# Substitutions in a minibinder against RimI

The target is ribosomal protein S18 acetylase RimI.

Target sequence: MKMNIEPMNYDGAKQISKWIYKEPYSIYSMDGSENCISELLNGTYFLVSDEENNIIGYYCFGESAQVPVENKFGVYNCKDIIDIGLGIKPNLCGQGIGLEFLSNGLNFANNKLSVKRIRLTVAAFNQRAIKVYKSAGFEKINSFVRISETEEVEFWVMLK

Starting binder sequence: MKKITLEPGEKVLKILRKELKTDPDTGKEYYDVDYLFQDKNGEIFKLANDPFTLEQYKEIFLN

Here is the predicted structure of the unmutated complex.
């Protein structure tokens, strides 16, 4: 599948902001708000589409891809690390394109951003994504738990 | 070195474990910390094995 990458645009941000993922992946859903659209348009997000201009997903890099606490503290804050965030359109999830989609984003980061190491954060229950990240050379380097009144969600921090 | 501070609304709720370690690559001492953290939105995180230089530890956990 050929994947085109371009800076995020308003139409893409509007569509992506309304994406709904089925359980257990609902934590990845956005809320459709103006703040959500403004975030997607902040200059760190990239739209990924096929040759027919169908949206496949998005990437983001840097602070927008960071979890508030993982990169804020600690001695592991290397200047040569960039965080990647990514999302595949909900109806394309689980269709075997995960590694190709990830590899496309990693190649883009390498060619355009000249980074040495790439980090990401993933919910521990998302074993499908974790398998893809491991096959791409990512390794778990830490984890943390988000605690709310209704649930505890473990996240893995992975580095390539 | 990156500057690390608590932003308005952020706080450390509890230190669960604090261990003084030495970085094998640099020989420098650091604290390896497990703790409960509340972000500016009120969400609570249990963080583990998070390394801090001695200066960072003072800034985050002693202020």
């Amino acid at each position: 599948m050929k994947m085109n990458i371009e800076p995020m645009n308003y139409d893409g941000a509007k569509q992506i902001s309304k994406w709904i993922y089925k359980e257990p992946y609902s934590i990845y859903s956005m809320d459709g708000s103006e703040n959500c659209i403004s975030e997607l348009l902040n200059g760190t997000y990239f739209l990924v589409s096929d040759e027919e201009n169908n949206i496949i997903g998005y990437y983001c890099f840097g602070e927008s891809a960071q979890v508030p606490v993982e990169n804020k503290f600690g001695v592991y804050n290397c200047k040569d690390i960039i965080d990647i965030g990514l999302g595949i359109k909900p109806n394309l999830c689980g269709q075997g394109i995960g590694l190709e989609f990830l590899s496309n984003g990693l190649n883009f980061a390498n060619n355009k951003l000249s980074v040495k190491r790439i980090r990401l954060t993933v919910a521990a229950f998302n074993q499908r994504a974790i398998k893809v990240y491991k096959s791409a050379g990512f390794e778990k380097i830490n984890s943390f738990v988000r605690i709310s009144e209704t649930e505890e969600v473990e996240f893995w921090v992975m580095l390539k | 070195m990156k500057k690390i501070t608590l932003e308005p609304g952020e706080k450390v709720l509890k230190i669960l474990r604090k261990e003084l370690k030495t970085d094998p690559d640099t020989g420098k001492e650091y604290y390896d910390v497990d703790y409960l953290f509340q972000d500016k939105n009120g969400e609570i995180f249990k963080l583990a094995n998070d390394p801090f230089t001695l200066e960072q530890y003072k800034e985050i956990f002693l202020n």

Every structure and every effect on binding described here comes from computation rather than experiment.

## Mutant 1: A48Y

Problem: Following A48Y, in a binder loop, how does binding compare with that of the starting design, the first reference?

Solution: It is predicted to be better. A48 offers only a backbone hydrogen bond to target N142. Y48 keeps it and also packs against target S143, F144 and V145, so the ring probably covers surface that a methyl group cannot reach. This mutant becomes the reference.

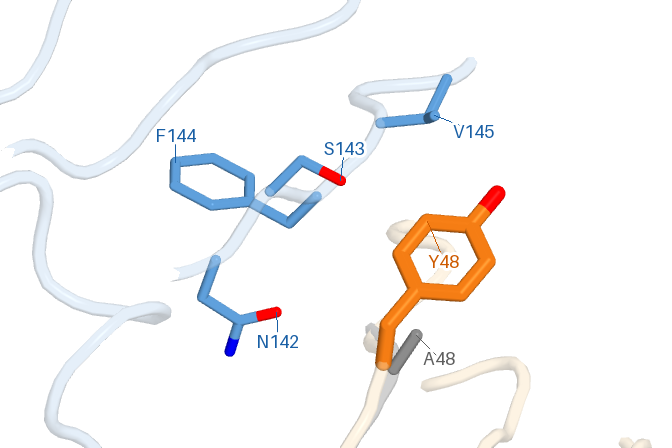
A48Y beside target N142, S143, F144 and V145, with the old side chain gray, the new one orange and target residues blue. Dashes in these pictures mark polar contacts in a single prediction; the text counts only contacts that most of the models share.

## Mutant 2: L47W

Problem: What consequence does L47W, in the binder's third strand, have for binding?

Solution: Predicted binding becomes weaker. L47 rests against target V69 and F144. W47 leaves V69 and touches E70, N142, S143, F144 and V157, while neighboring binder Y48 loses its packing on F144 and V145. Although new hydrogen bonds form, the bulky ring seems to disturb a good fit. L47 stays.

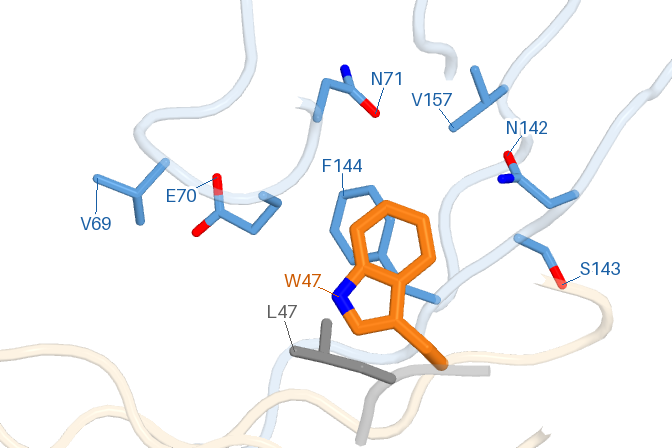
L47W with target V69, E70, N71, N142, S143, F144 and V157.

## Mutant 3: L36F

Problem: Would L36F, in the binder's second strand, outcompete the reference for the target?

Solution: Plausibly not; they look evenly matched in the model. L36 only grazes target I147, whereas F36 packs against it. Binder E43 gains a salt bridge to target R146, but binder Y48 loses contact with target V145. These changes may cancel, and L36 is retained.

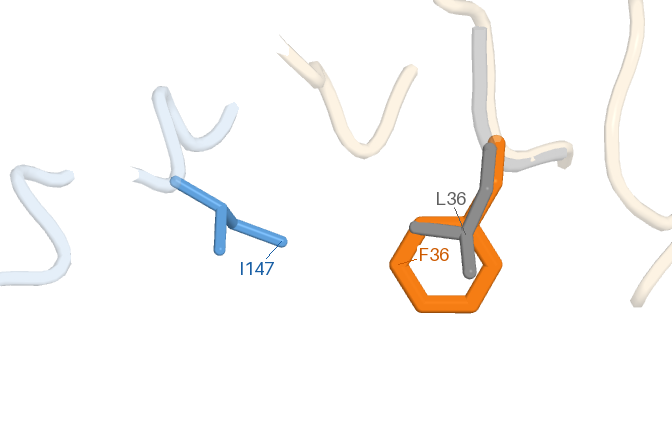
L36F with target I147.

## Mutant 4: F52M

Problem: Is there reason to worry that F52M, in the binder's fourth strand, might wreck binding?

Solution: Yes, binding is predicted to worsen. F52 packs against target F73, but M52 makes no lasting contact with the target. Binder I4 and I60 also leave F73, although D50 reaches it, and binder E7 loses its salt bridge to target K72. A rigid ring probably holds this hydrophobic cluster together better than a flexible chain. F52 stays.

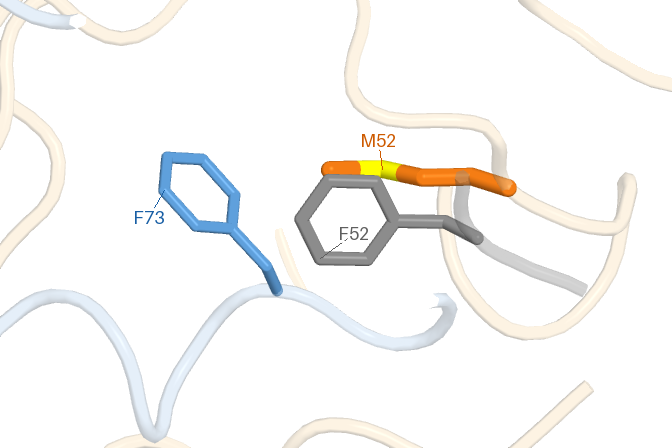
F52M with target F73.

## Mutant 5: L47Y

Problem: In brief, what is the expected effect of L47Y, in the binder's third strand?

Solution: It is expected to diminish binding. Like leucine, Y47 touches target V69 and F144. Binder E43 gains a salt bridge to target R146, but binder F37 loses target V69 and binder N49 loses its hydrogen bond to target N142. The larger side chain may displace its neighbors, so L47 remains.

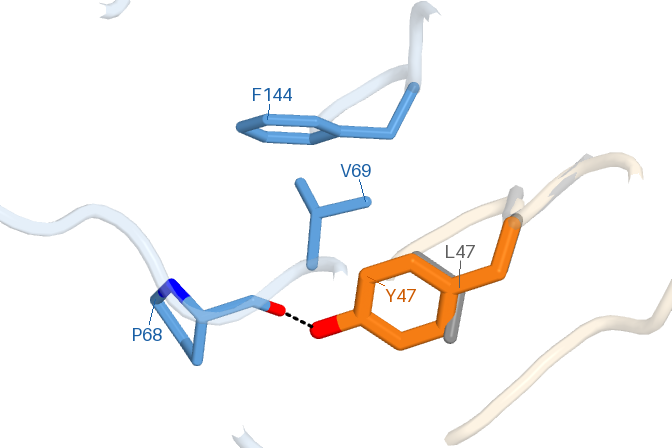
L47Y with target P68, V69 and F144.

## Mutant 6: I60A

Problem: True or false: I60A, in the binder's helix, would impair recognition of the target.

Solution: True, according to the prediction. Both residues touch target F73, but alanine offers less hydrophobic surface and may support the binder's core less well. The hydrogen bond from binder N49 to target N142 also disappears. I60 is kept.

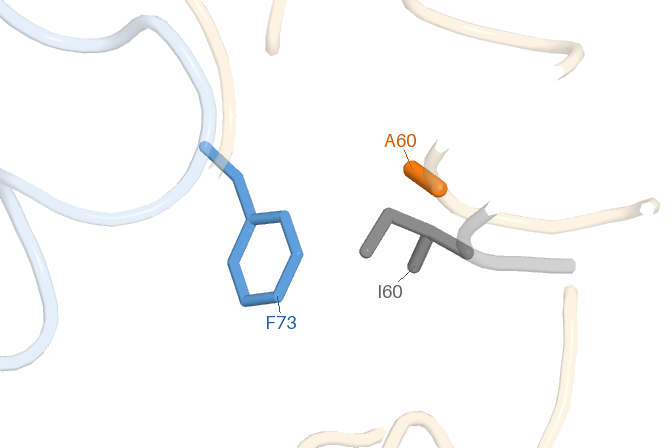
I60A with target F73.

## Mutant 7: F45T

Problem: How does F45T, in the binder's third strand, compare with the reference?

Solution: It is predicted to bind far worse. F45 spans target V69, F144 and R146, while T45 reaches only V69 and F144. Binder N49 also loses its hydrogen bond to target N142, though binder E43 gains a salt bridge to R146. A small polar residue probably cannot replace a ring that lies against both hydrophobic groups and arginine. F45 stays.

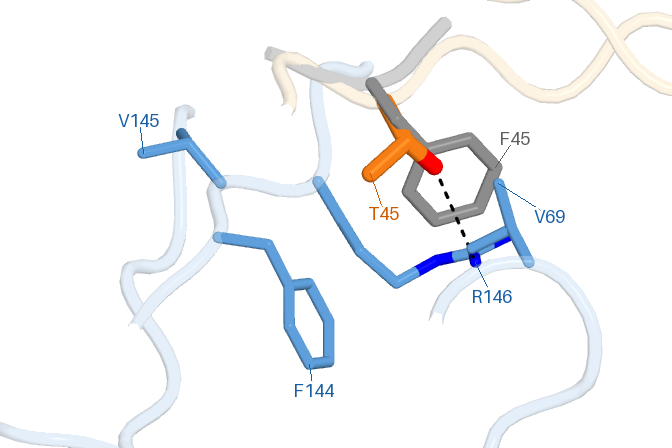
F45T with target V69, F144, V145 and R146.

## Mutant 8: E43I

Problem: What does E43I, in the binder's third strand, do to binding?

Solution: Binding becomes stronger in the prediction. Despite their opposite charges, E43 hardly touches target R146 in the reference. I43 packs against R146 and S148, although binder Y48 and P51 lose contact with target V145 and V75, respectively. Nonpolar packing against arginine seems more useful here than an unreliable salt bridge. This mutant becomes the reference.

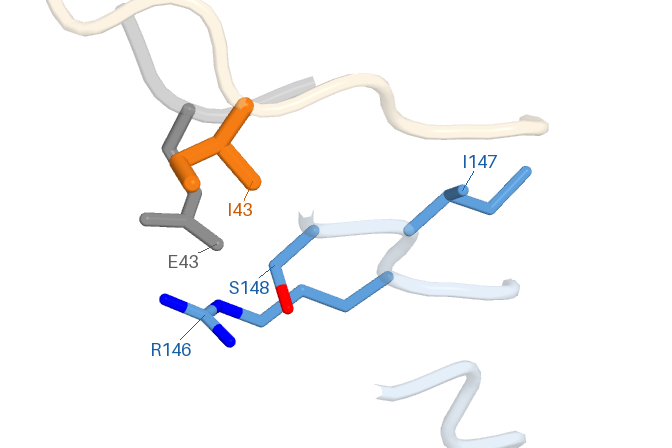
E43I with target R146, I147 and S148.

## Mutant 9: N49T

Problem: Would N49T, in a binder loop, beat the reference in a competition for the target?

Solution: No, it is predicted to lose. Both N49 and T49 form a hydrogen bond to target N142, so the contacts do not explain the difference. Asparagine may simply suit the loop's shape better, and it is retained.

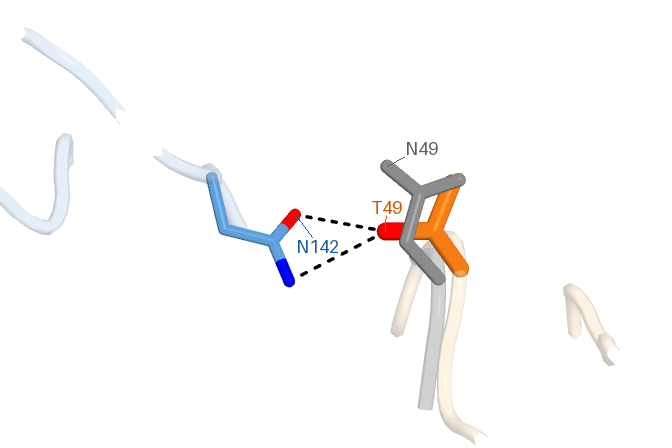
N49T with target N142.

## Mutant 10: Y35F

Problem: Should a designer fear that Y35F, in the binder's second strand, will harm binding?

Solution: No, it is predicted to enhance it. Either ring packs against target F73. Without the hydroxyl, binder L47 also reaches F73, and binder K2 and T5 gain hydrogen bonds to target N71 and K72, respectively. Binder I60 leaves F73, and binder E7 loses its salt bridge to K72. A wholly nonpolar ring may let the cluster settle more snugly. This mutant becomes the reference.

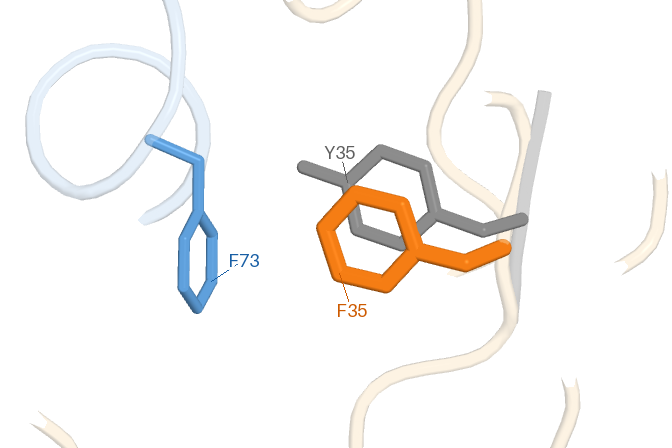
Y35F with target F73.

## Mutant 11: I44V

Problem: For a short report, what effect is expected from I44V, in the binder's third strand?

Solution: Essentially no effect on binding is expected. Both residues pack against target I147 and pair with it through a backbone hydrogen bond. Valine is also branched and well suited to strands, so the extra carbon appears dispensable. I44 is kept.

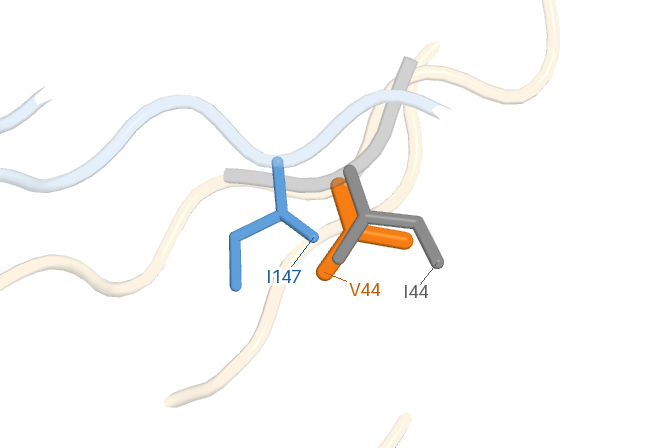
I44V with target I147.

## Mutant 12: F52L

Problem: F52L, in the binder's fourth strand, would impair recognition of the target. Is that true?

Solution: True; the model predicts poorer recognition. Like methionine, leucine fails to maintain the contact that F52 makes with target F73, and binder Y48 regaining target V145 does not compensate. Hydrophobicity alone seems insufficient without the ring's shape and reach. F52 remains.

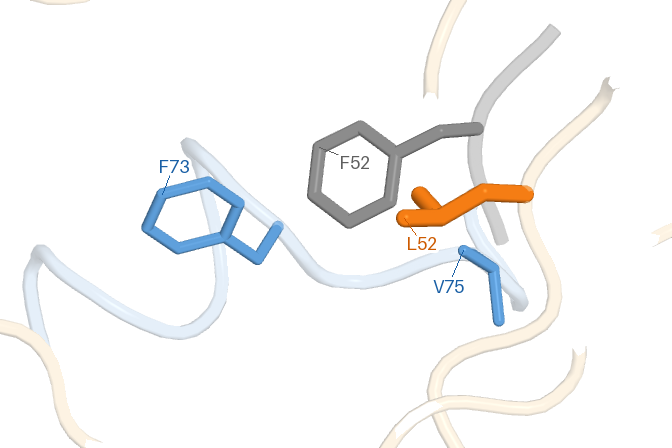
F52L with target F73 and V75.

## Mutant 13: E10Y

Problem: After E10Y, in a binder loop, how does the binder measure up to the reference?

Solution: Its predicted binding is far worse. E10 packs against target K72 and forms a salt bridge with it. Y10 touches P68 and K72 but cannot pair charges, and the binder shifts on the target. New contacts form around K72, but binder F35 leaves target F73, and binder K2 and T5 lose their hydrogen bonds. The salt bridge probably helps position the binder. E10 stays.

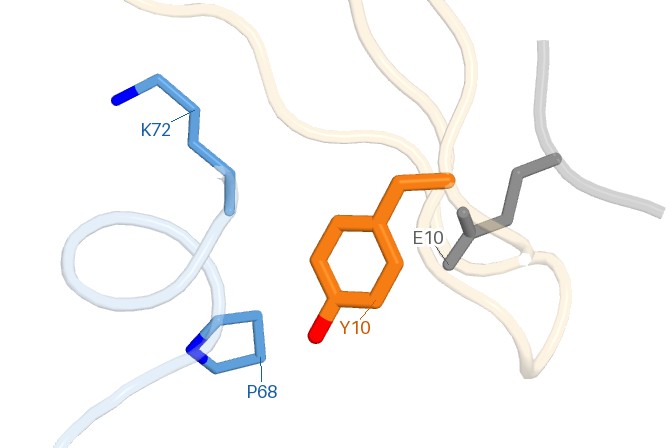
E10Y with target P68 and K72.

## Mutant 14: I43V

Problem: What follows for binding from I43V, in the binder's third strand?

Solution: Predicted binding is about unchanged. I43 touches target R146 and S148, and the shorter V43 keeps only R146. This suggests that packing on the arginine matters more than reaching the serine. I43 is retained.

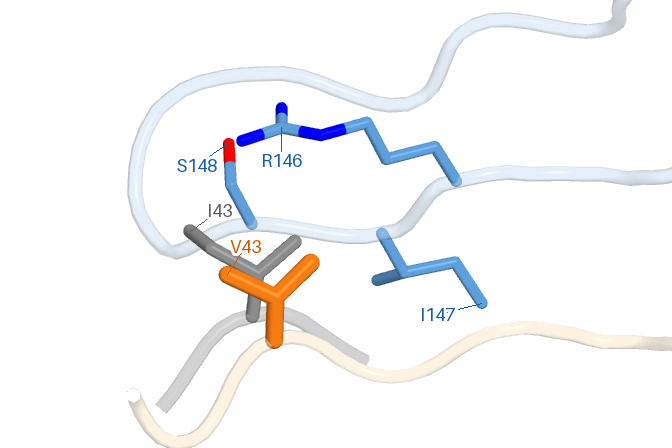
I43V with target R146, I147 and S148.

## Mutant 15: L47F

Problem: Would L47F, in the binder's third strand, win the target from the reference?

Solution: No, the prediction has it losing. F47 keeps leucine's contacts with target V69, F73 and F144. Binder Y48 gains target V145, but binder F37 loses target K72 and binder N49 loses its hydrogen bond to target N142. All the aromatic substitutions here fare worse, which suggests a space better fitted to leucine. L47 stays.

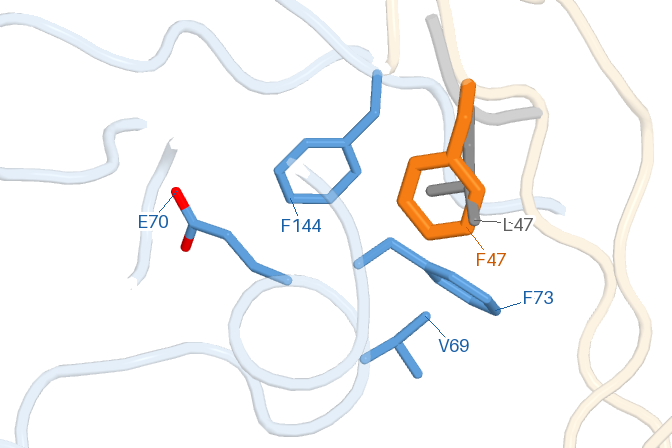
L47F with target V69, E70, F73 and F144.

## Mutant 16: E10M

Problem: Is concern about binding warranted with E10M, in a binder loop?

Solution: Yes, weaker binding is predicted. M10 loses the salt bridge and only brushes target K72. Binder E7 pairs with K72 instead, but binder F37 leaves it and binder K2 loses its hydrogen bond to target N71. With tyrosine also unfavorable, the negative charge at position 10 appears important. E10 is kept.

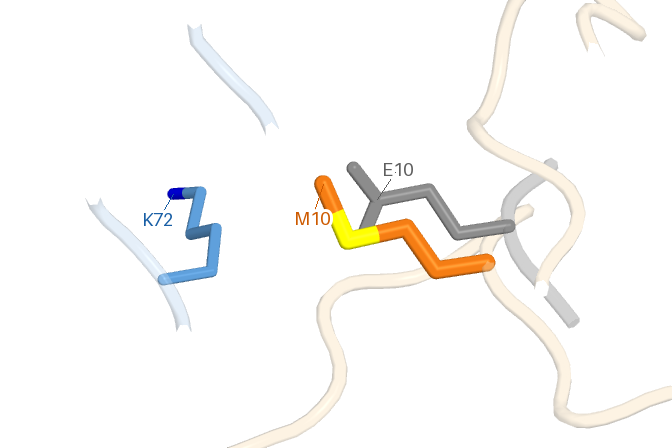
E10M with target K72.

## What the target wants from a binder

The best design is mutant 10, which carries A48Y, E43I and Y35F. It is predicted to bind far better than the starting design, and its interface is modelled with confidence.

Final binder sequence: MKKITLEPGEKVLKILRKELKTDPDTGKEYYDVDFLFQDKNGIIFKLYNDPFTLEQYKEIFLN

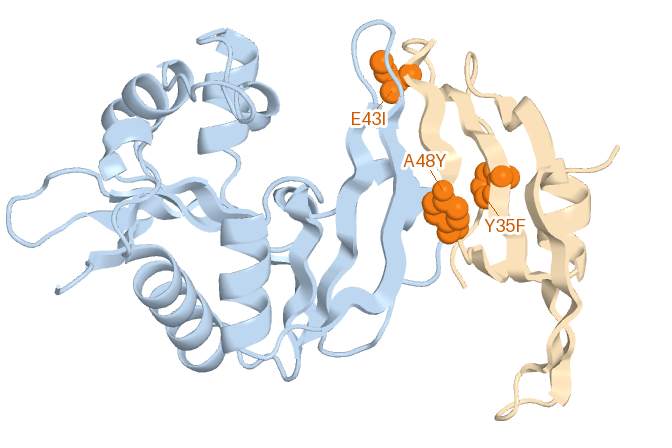
The whole final complex, with the target pale blue, the binder pale orange and side chains that differ from the start as orange spheres.

The predictions favor a binder strand that pairs with the target's N142–I147 strand through the backbone of positions 44 and 46. Along it, they favor phenylalanine at 45, leucine at 47 and a branched hydrophobic residue at 43 and 44, where isoleucine and valine do about equally well. In the following loop, tyrosine at 48 adds packing, and asparagine is preferred to threonine at 49.

At the target's V69–F73 helix, the predictions favor a hydrophobic cluster around F73, with phenylalanine at binder positions 35 and 52 and isoleucine rather than alanine at 60. Binder F37 also packs here but is untested. Glutamate at 10 supplies the charge partner for target K72.

The substitutions to avoid, on these predictions, are aromatic rings at 47, loss of the ring at 45 or 52, and uncharged residues at 10. Extra contacts alone, as at position 36, need not improve predicted binding.